Client: Which surface of the target does this minibinder cover?

Consultant: It lies along an exposed strand of tomato pathogenesis-related protein 1A1 and spreads over the neighboring loops and helices. The structures and binding outcomes here are all computed, and none has been measured.

Client: The target sequence is: QTPRENFLNAHNAARRRVGVGPMTWDDGLAAYAQNYANQRADDCGMIHSDGPYGENLAAAFPQLNAAGAVKMWDDEKQWYDYNSNTCAPGKVCGHYTQVVWRKSVRLGCARVRCNSGWVFITCNYDPPGNYIDNVYGDLEEQKPDFDSKLELPN

The 90-residue starting binder is: MSERERKEALLQRIMEYARKLAELAPPDIPAGVFLIKTKVRDRKTGELRDDELTEVKIKVPNKRLVEIMKEYLDKVLTNKSVEVEVREAQ

Predicted structure:
């Protein structure tokens, strides 16, 4: 399996579970991600890129593959309550909400091994997700747009 | 040195110490150190907001090393400026 397939398939599995349409791989976004990962390849510094895209980052030692990174981001669903649009106190849910953000329809990712021996992973999303009014749980904030009618039997 | 730079330096110290403990694992034990971040944007302006809370996840090969890692964290995280999870690798 190629890293492209692993990144994309893992995202789309998570999106399917919550009734959101799949993303498609975007070669321009992937090139952007690769170029940025190369810029970070000395020490895997966890700094967001300056572009207009949504962005999930991971750094890991000794290894992290594409499926593992997406799983780590998706696992935040355990702390996220869609109905109230809140994240459990002291937890982070924003990686998950970007993975399943309905309006984010293009994906491009890259993985590099840094000179430090760490691995750096970046995924970029277009259009960007994770728009909020103040913090998670505030009124008027925009939720990830889940389909409330899942494919499961009632 | 800014507060952000001090926090980054502290984070690097923690991750390097954690890496050394994780390296003690036999090859079949999935120990490791992980850091994740995401972008968040203001709905009204579209501008980036504060970075997401950075979480460090540390998996070490046994319960004794969990205790050692936690004791180290107690000494260096005087004000809980970084959220760190430590657990035994499965």
């Amino acid at each position: 399996q190629t890293p492209r397939e692993n990144f994309l398939n893992a995202h789309n599995a998570a999106r399917r579970r919550v009734g959101v349409g799949p993303m498609t791989w975007d070669d321009g976004l992937a090139a952007y991600a690769q170029n940025y990962a190369n810029q970070r390849a000395d020490d895997c510094g966890m700094i967001h890129s300056d572009g207009p895209y949504g962005e999930n980052l991971a750094a890991a030692f000794p290894q992290l593959n594409a499926a593992g990174a997406v799983k780590m981001w998706d696992d935040e669903k355990q702390w996220y309550d869609y109905n109230s649009n809140t994240c459990a106190p002291g937890k982070v849910c924003g990686h998950y909400t970007q993975v399943v953000w309905r309006k984010s329809v293009r994906l491009g990712c890259a993985r590099v091994r840094c000179n430090s021996g760490w691995v750096f992973i970046t995924c970029n999303y277009d259009p960007p997700g994770n728009y909020i009014d103040n913090v998670y749980g505030d009124l008027e904030e925009q939720k990830p747009d889940f389909d409330s009618k899942l494919e499961l039997p009632n | 040195m800014s507060e952000r730079e001090r926090k980054e330096a502290l984070l690097q110290r923690i991750m390097e110490y954690a890496r050394k403990l994780a390296e003690l694992a036999p090859p079949d034990i999935p120990a490791g150190v992980f850091l994740i971040k995401t972008k968040v944007r203001d709905r009204k302006t579209g501008e980036l907001r504060d970075d997401e809370l950075t979480e460090v996840k540390i998996k070490v090969p046994n319960k004794r090393l969990v205790e050692i890692m936690k004791e180290y964290l107690d000494k260096v995280l005087t004000n809980k400026s970084v959220e760190v999870e430590v657990r035994e690798a499965q």

I need a binder at least as good as this one. Does the T38Q variant clear that bar?

Consultant: Yes, it is predicted to match it. In the binder's first strand, T38 hydrogen bonds to target N56, N130 and the E55 backbone. Glutamine trades these for bonds to the backbone of target G94 and H95, which may compensate, and keeps the main-chain bonds to H48 and H95. Only improvements are carried forward, so the start remains the current lead.

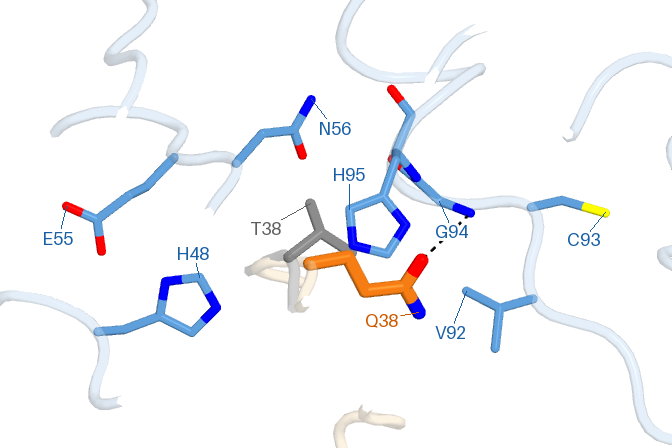
T38Q near target H48, E55, N56, G94 and H95, with the old side chain gray, the new one orange and target residues blue. Only one of the repeated predictions is pictured each time, with dashes for its possible hydrogen bonds; a bond that most other predictions lack is treated as absent in the text.

Client: Is it true that R19Q would leave binding unaffected?

Consultant: No, predicted binding rises. Arginine in the binder's first helix rests against target F61. Glutamine keeps that contact and also packs against target W118 and hydrogen bonds to it. The shorter, neutral amide seems to suit this aromatic patch better. R19Q is carried forward.

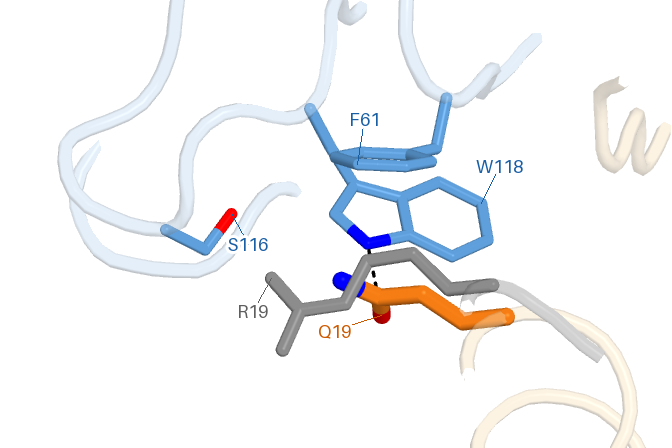
R19Q beside target F61, S116 and W118.

Client: R49D: good idea or bad idea for binding?

Consultant: Bad idea; predicted binding drops sharply. The loop residue R49 lies against target I132 and hydrogen bonds to the N134 backbone. A short, negative aspartate probably cannot do the same, but the variant has no reliable bound structure to inspect.

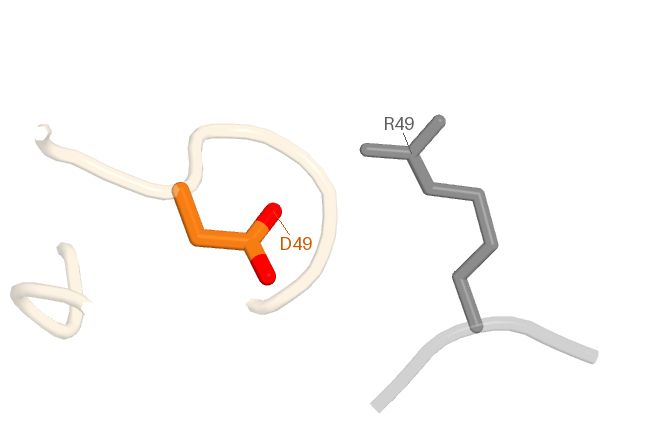
R49D, with the previous binder laid onto the new pose.

Client: Is the V33M variant at least as good as the current lead?

Consultant: No, it is predicted to fall far short. Binder V33 pairs its backbone with target F61 and packs against W118. With methionine, the binder cannot be placed with confidence. Valine's compact, branched shape favors strands, so a longer, flexible side chain may unsettle the pairing.

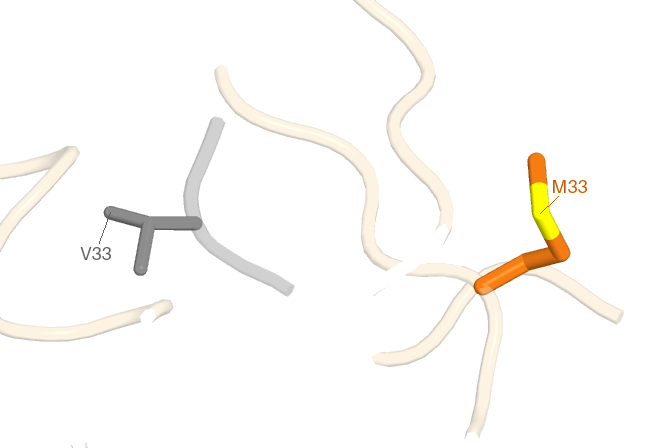
V33M, with the previous binder superimposed on the new pose.

Client: Would V40F leave binding unaffected?

Consultant: No, modelled binding falls steeply. V40, in the loop after the binder's first strand, sits against target I132. A phenyl ring may be too bulky there, although the variant's placement is too uncertain to show a clash.

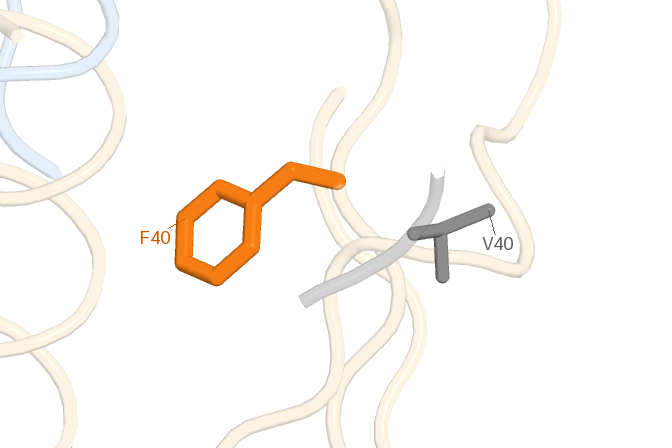
V40F, with the previous binder overlaid on the new pose.

Client: Is E83L a good or bad idea?

Consultant: Bad on this lead, with a large predicted drop. E83, in the binder's third strand, forms a salt bridge with target K91. Leucine has no charge to offer and only grazes target G90 and V92. Binder K39 and R41 also lose hydrogen bonds to the target Y53 backbone, so the bridge may be only part of the cost.

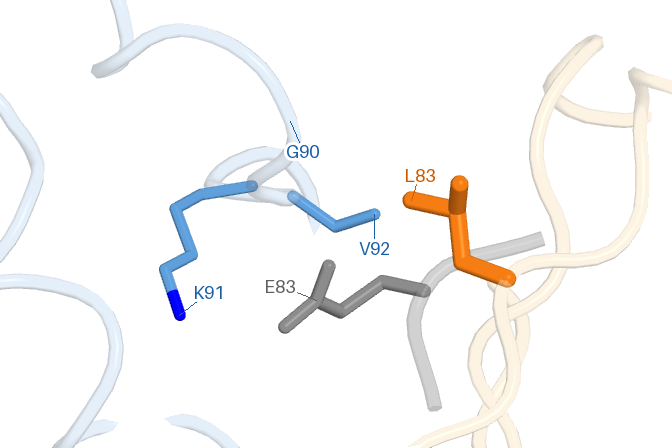
E83L near target G90, K91 and V92.

Client: I need to at least equal the current lead. Does R43Y manage that?

Consultant: No, it falls well short in the predictions. Tyrosine preserves this loop position's packing against target Y131, I132, D133 and Q142, and its backbone pairing with I132. It loses arginine's salt bridge to target D133, which suggests that the positive charge matters.

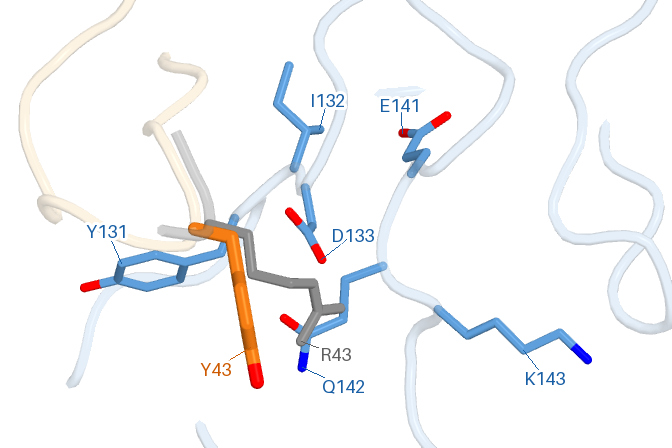
R43Y among target Y131, I132, D133 and Q142.

Client: Is it true that R41M makes no difference to binding?

Consultant: No, computed binding drops heavily. Methionine still packs against target P128 and Y131 and keeps the backbone pairing with N130 and I132. It cannot donate arginine's hydrogen bonds to the backbone of target P52 and Y53, and neighboring binder K39 and R43 lose contacts too. Arginine probably helps anchor the whole loop.

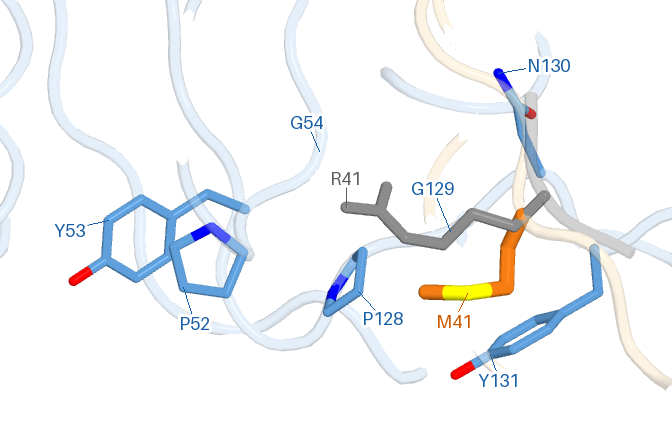
R41M with target P52, Y53, P128, N130 and Y131.

Client: F34E: good idea or bad?

Consultant: Good idea; predicted affinity rises. F34, in the first strand, packs against target A60, L64 and M72, whereas glutamate keeps only M72. That local loss does not explain the gain. Removing the ring may let the binder's helix settle differently, since its E8, Q12 and M15 now meet target I47, D43 and C44, respectively. F34E joins R19Q in the current lead.

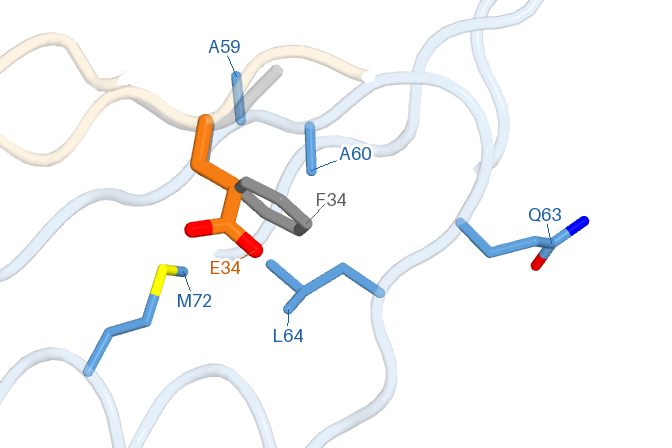
F34E near target A60, L64 and M72.

Client: Does the L35Y variant hold up against the current lead?

Consultant: No, its predicted binding is weaker. Binder L35 packs against target M46 and W118 while pairing its backbone with A59. Tyrosine keeps M46 and A59 but loses W118, and the helix contacts that came with F34E disappear. The large ring may keep the helix from seating closely.

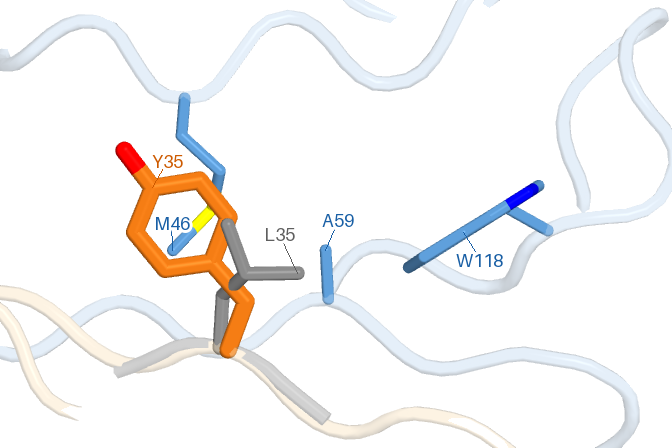
L35Y beside target M46, A59 and W118.

Client: Would L35V and E83L together leave binding unchanged?

Consultant: Not quite; predicted binding rises slightly. Valine retains the contacts with target M46, W118 and A59, and binder L11 and M15 now reach M46, perhaps because there is more room. In the current lead E83 has no salt bridge and merely brushes target G90, K91 and V92, as does leucine. That may be why E83L is tolerated here. Neither substitution can take sole credit, and both are carried forward.

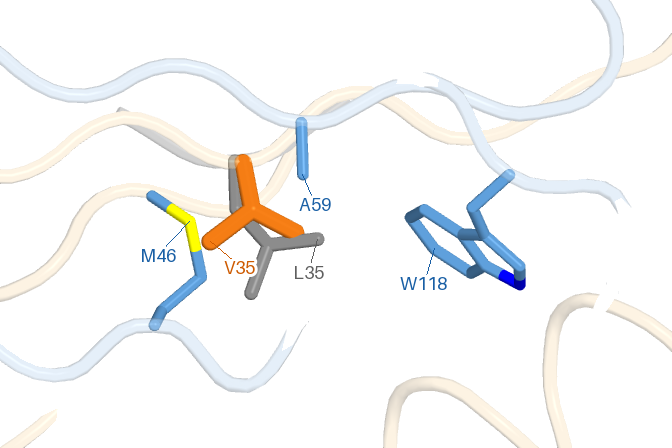
L35V beside target M46, A59 and W118.

Client: L11V with I36K: good idea or bad?

Consultant: Neither, really; modelled binding holds steady. Shortening binder L11 to valine leaves little contact with target M46. Binder I36 packs against target A58, M72, W73 and H95. Lysine gives up A58 but adds a salt bridge to target E76 and a hydrogen bond to the M72 backbone. This pair alone cannot show whether the substitutions offset each other, and neither is kept.

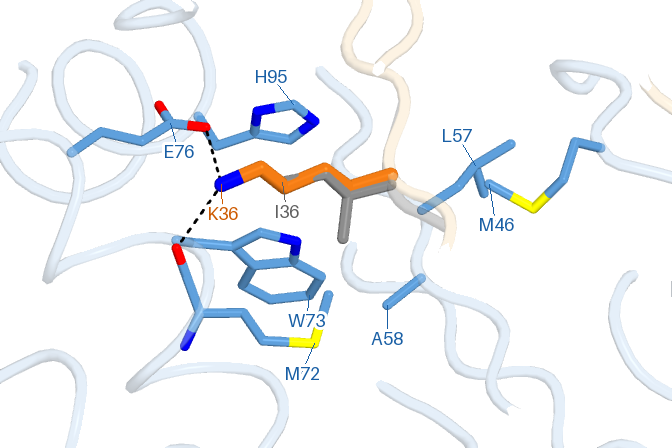
I36K in the paired variant, with target A58, M72, W73, E76 and H95.

Client: Does I36K alone reach the level of the current lead?

Consultant: Yes, it is predicted to match it. Lysine makes the same exchange of contacts, its hydrocarbon stem apparently standing in for isoleucine while its charged tip reaches target E76. The added salt bridge brings no clear gain, and the comparison suggests that L11V has little effect. The lead stays as it is.

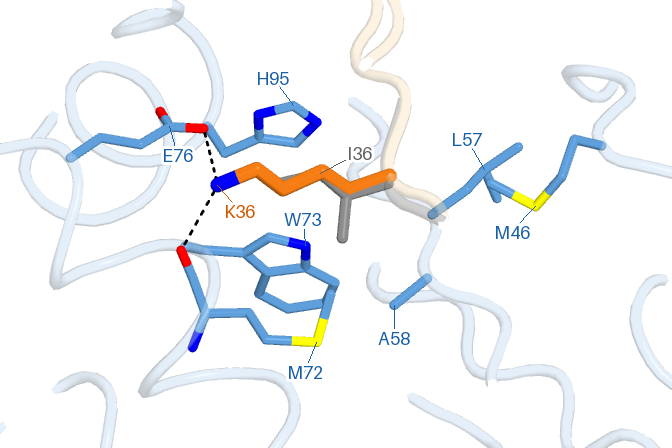
I36K alone, with target A58, M72, W73, E76 and H95.

Client: Is it true that L11M would leave binding unaffected?

Consultant: Yes, predicted binding is essentially unaffected. Leucine in the binder's helix packs against target M46, while methionine hardly reaches it. As with valine, loosening this contact appears to cost little. L11 stays.

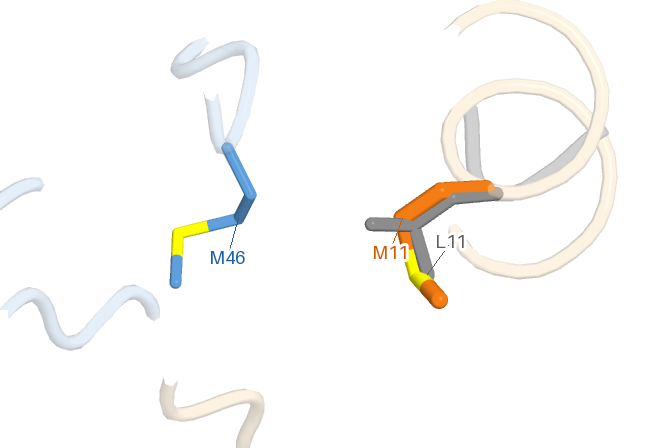
L11M next to target M46.

Client: Is combining E23Y and T38S a good or bad idea?

Consultant: Neither; expected affinity stays level. At binder position 23, tyrosine rests on target F61 as glutamate does. Serine at 38 keeps the hydrogen bonds to target H48, N56, H95 and N130, and bonds to the backbone of G94 in place of E55. Such similar contacts fit the similar result, and the pair is not adopted.

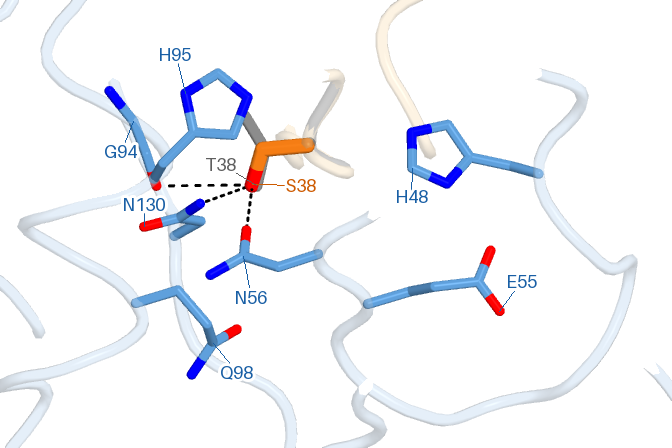
T38S among target H48, E55, N56, G94, H95 and N130.

Client: Does the V33I variant meet the bar set by the current lead?

Consultant: Yes, it is predicted to equal it, so V33 stays. Isoleucine preserves the backbone pairing with target F61 and the packing against W118, and adds side-chain contact with F61. Like valine, and unlike methionine, it branches at the beta carbon, which suggests that shape matters here beyond hydrophobicity.

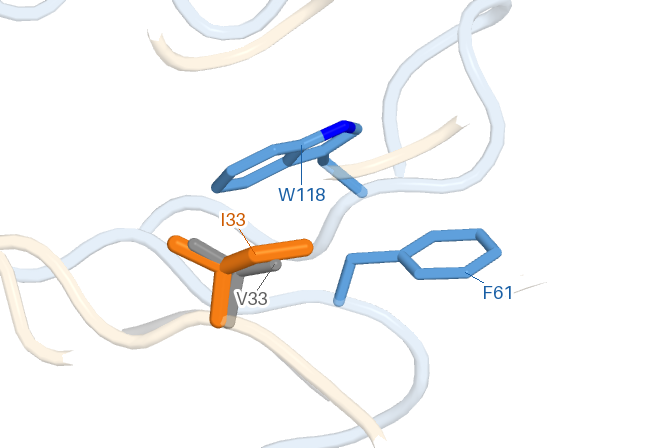
V33I beside target F61 and W118.

Client: Which design is best overall?

Consultant: The one carrying R19Q, F34E, L35V and E83L. It is predicted to bind far better than the start, with a confidently modelled interface.

Its sequence is: MSERERKEALLQRIMEYAQKLAELAPPDIPAGVEVIKTKVRDRKTGELRDDELTEVKIKVPNKRLVEIMKEYLDKVLTNKSVLVEVREAQ

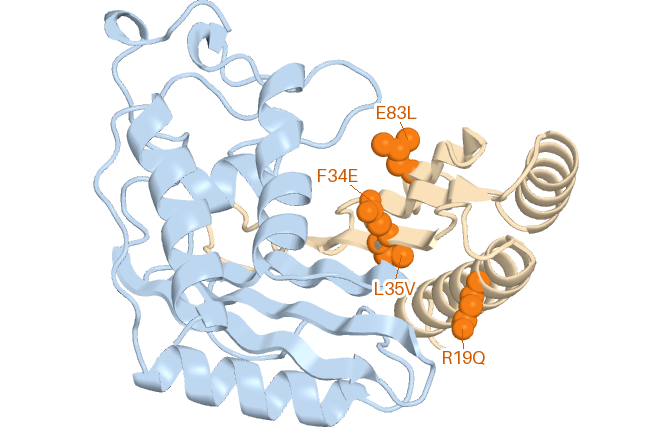
The final complex, with the target pale blue, the binder pale orange and the side chains that differ from the start as orange spheres.

Client: What does this target want from a binder?

Consultant: The predictions favor a strand, binder positions 33 to 38, that pairs its backbone with target L57, A59 and F61. They prefer valine or isoleucine over methionine at 33, glutamate over phenylalanine at 34, and a modest aliphatic side chain over tyrosine at 35. Position 36 accepts isoleucine or lysine against target M72 and W73, and 38 accepts several polar side chains. On the binder's helix, glutamine at 19 suits target F61 and W118, while 11 and 23 appear tolerant.

The binder's loop looks much less forgiving. The predictions favor arginine at 41 to bond with the backbone of target P52 and Y53, and arginine at 43 near target D133. They also favor a small valine at 40 and arginine at 49, both against target I132. Binder K39 is well connected too, though no variant tests it. Avoid removing those arginines or putting a bulky ring at 40, and be wary of replacing binder E83 wherever it forms a salt bridge with target K91.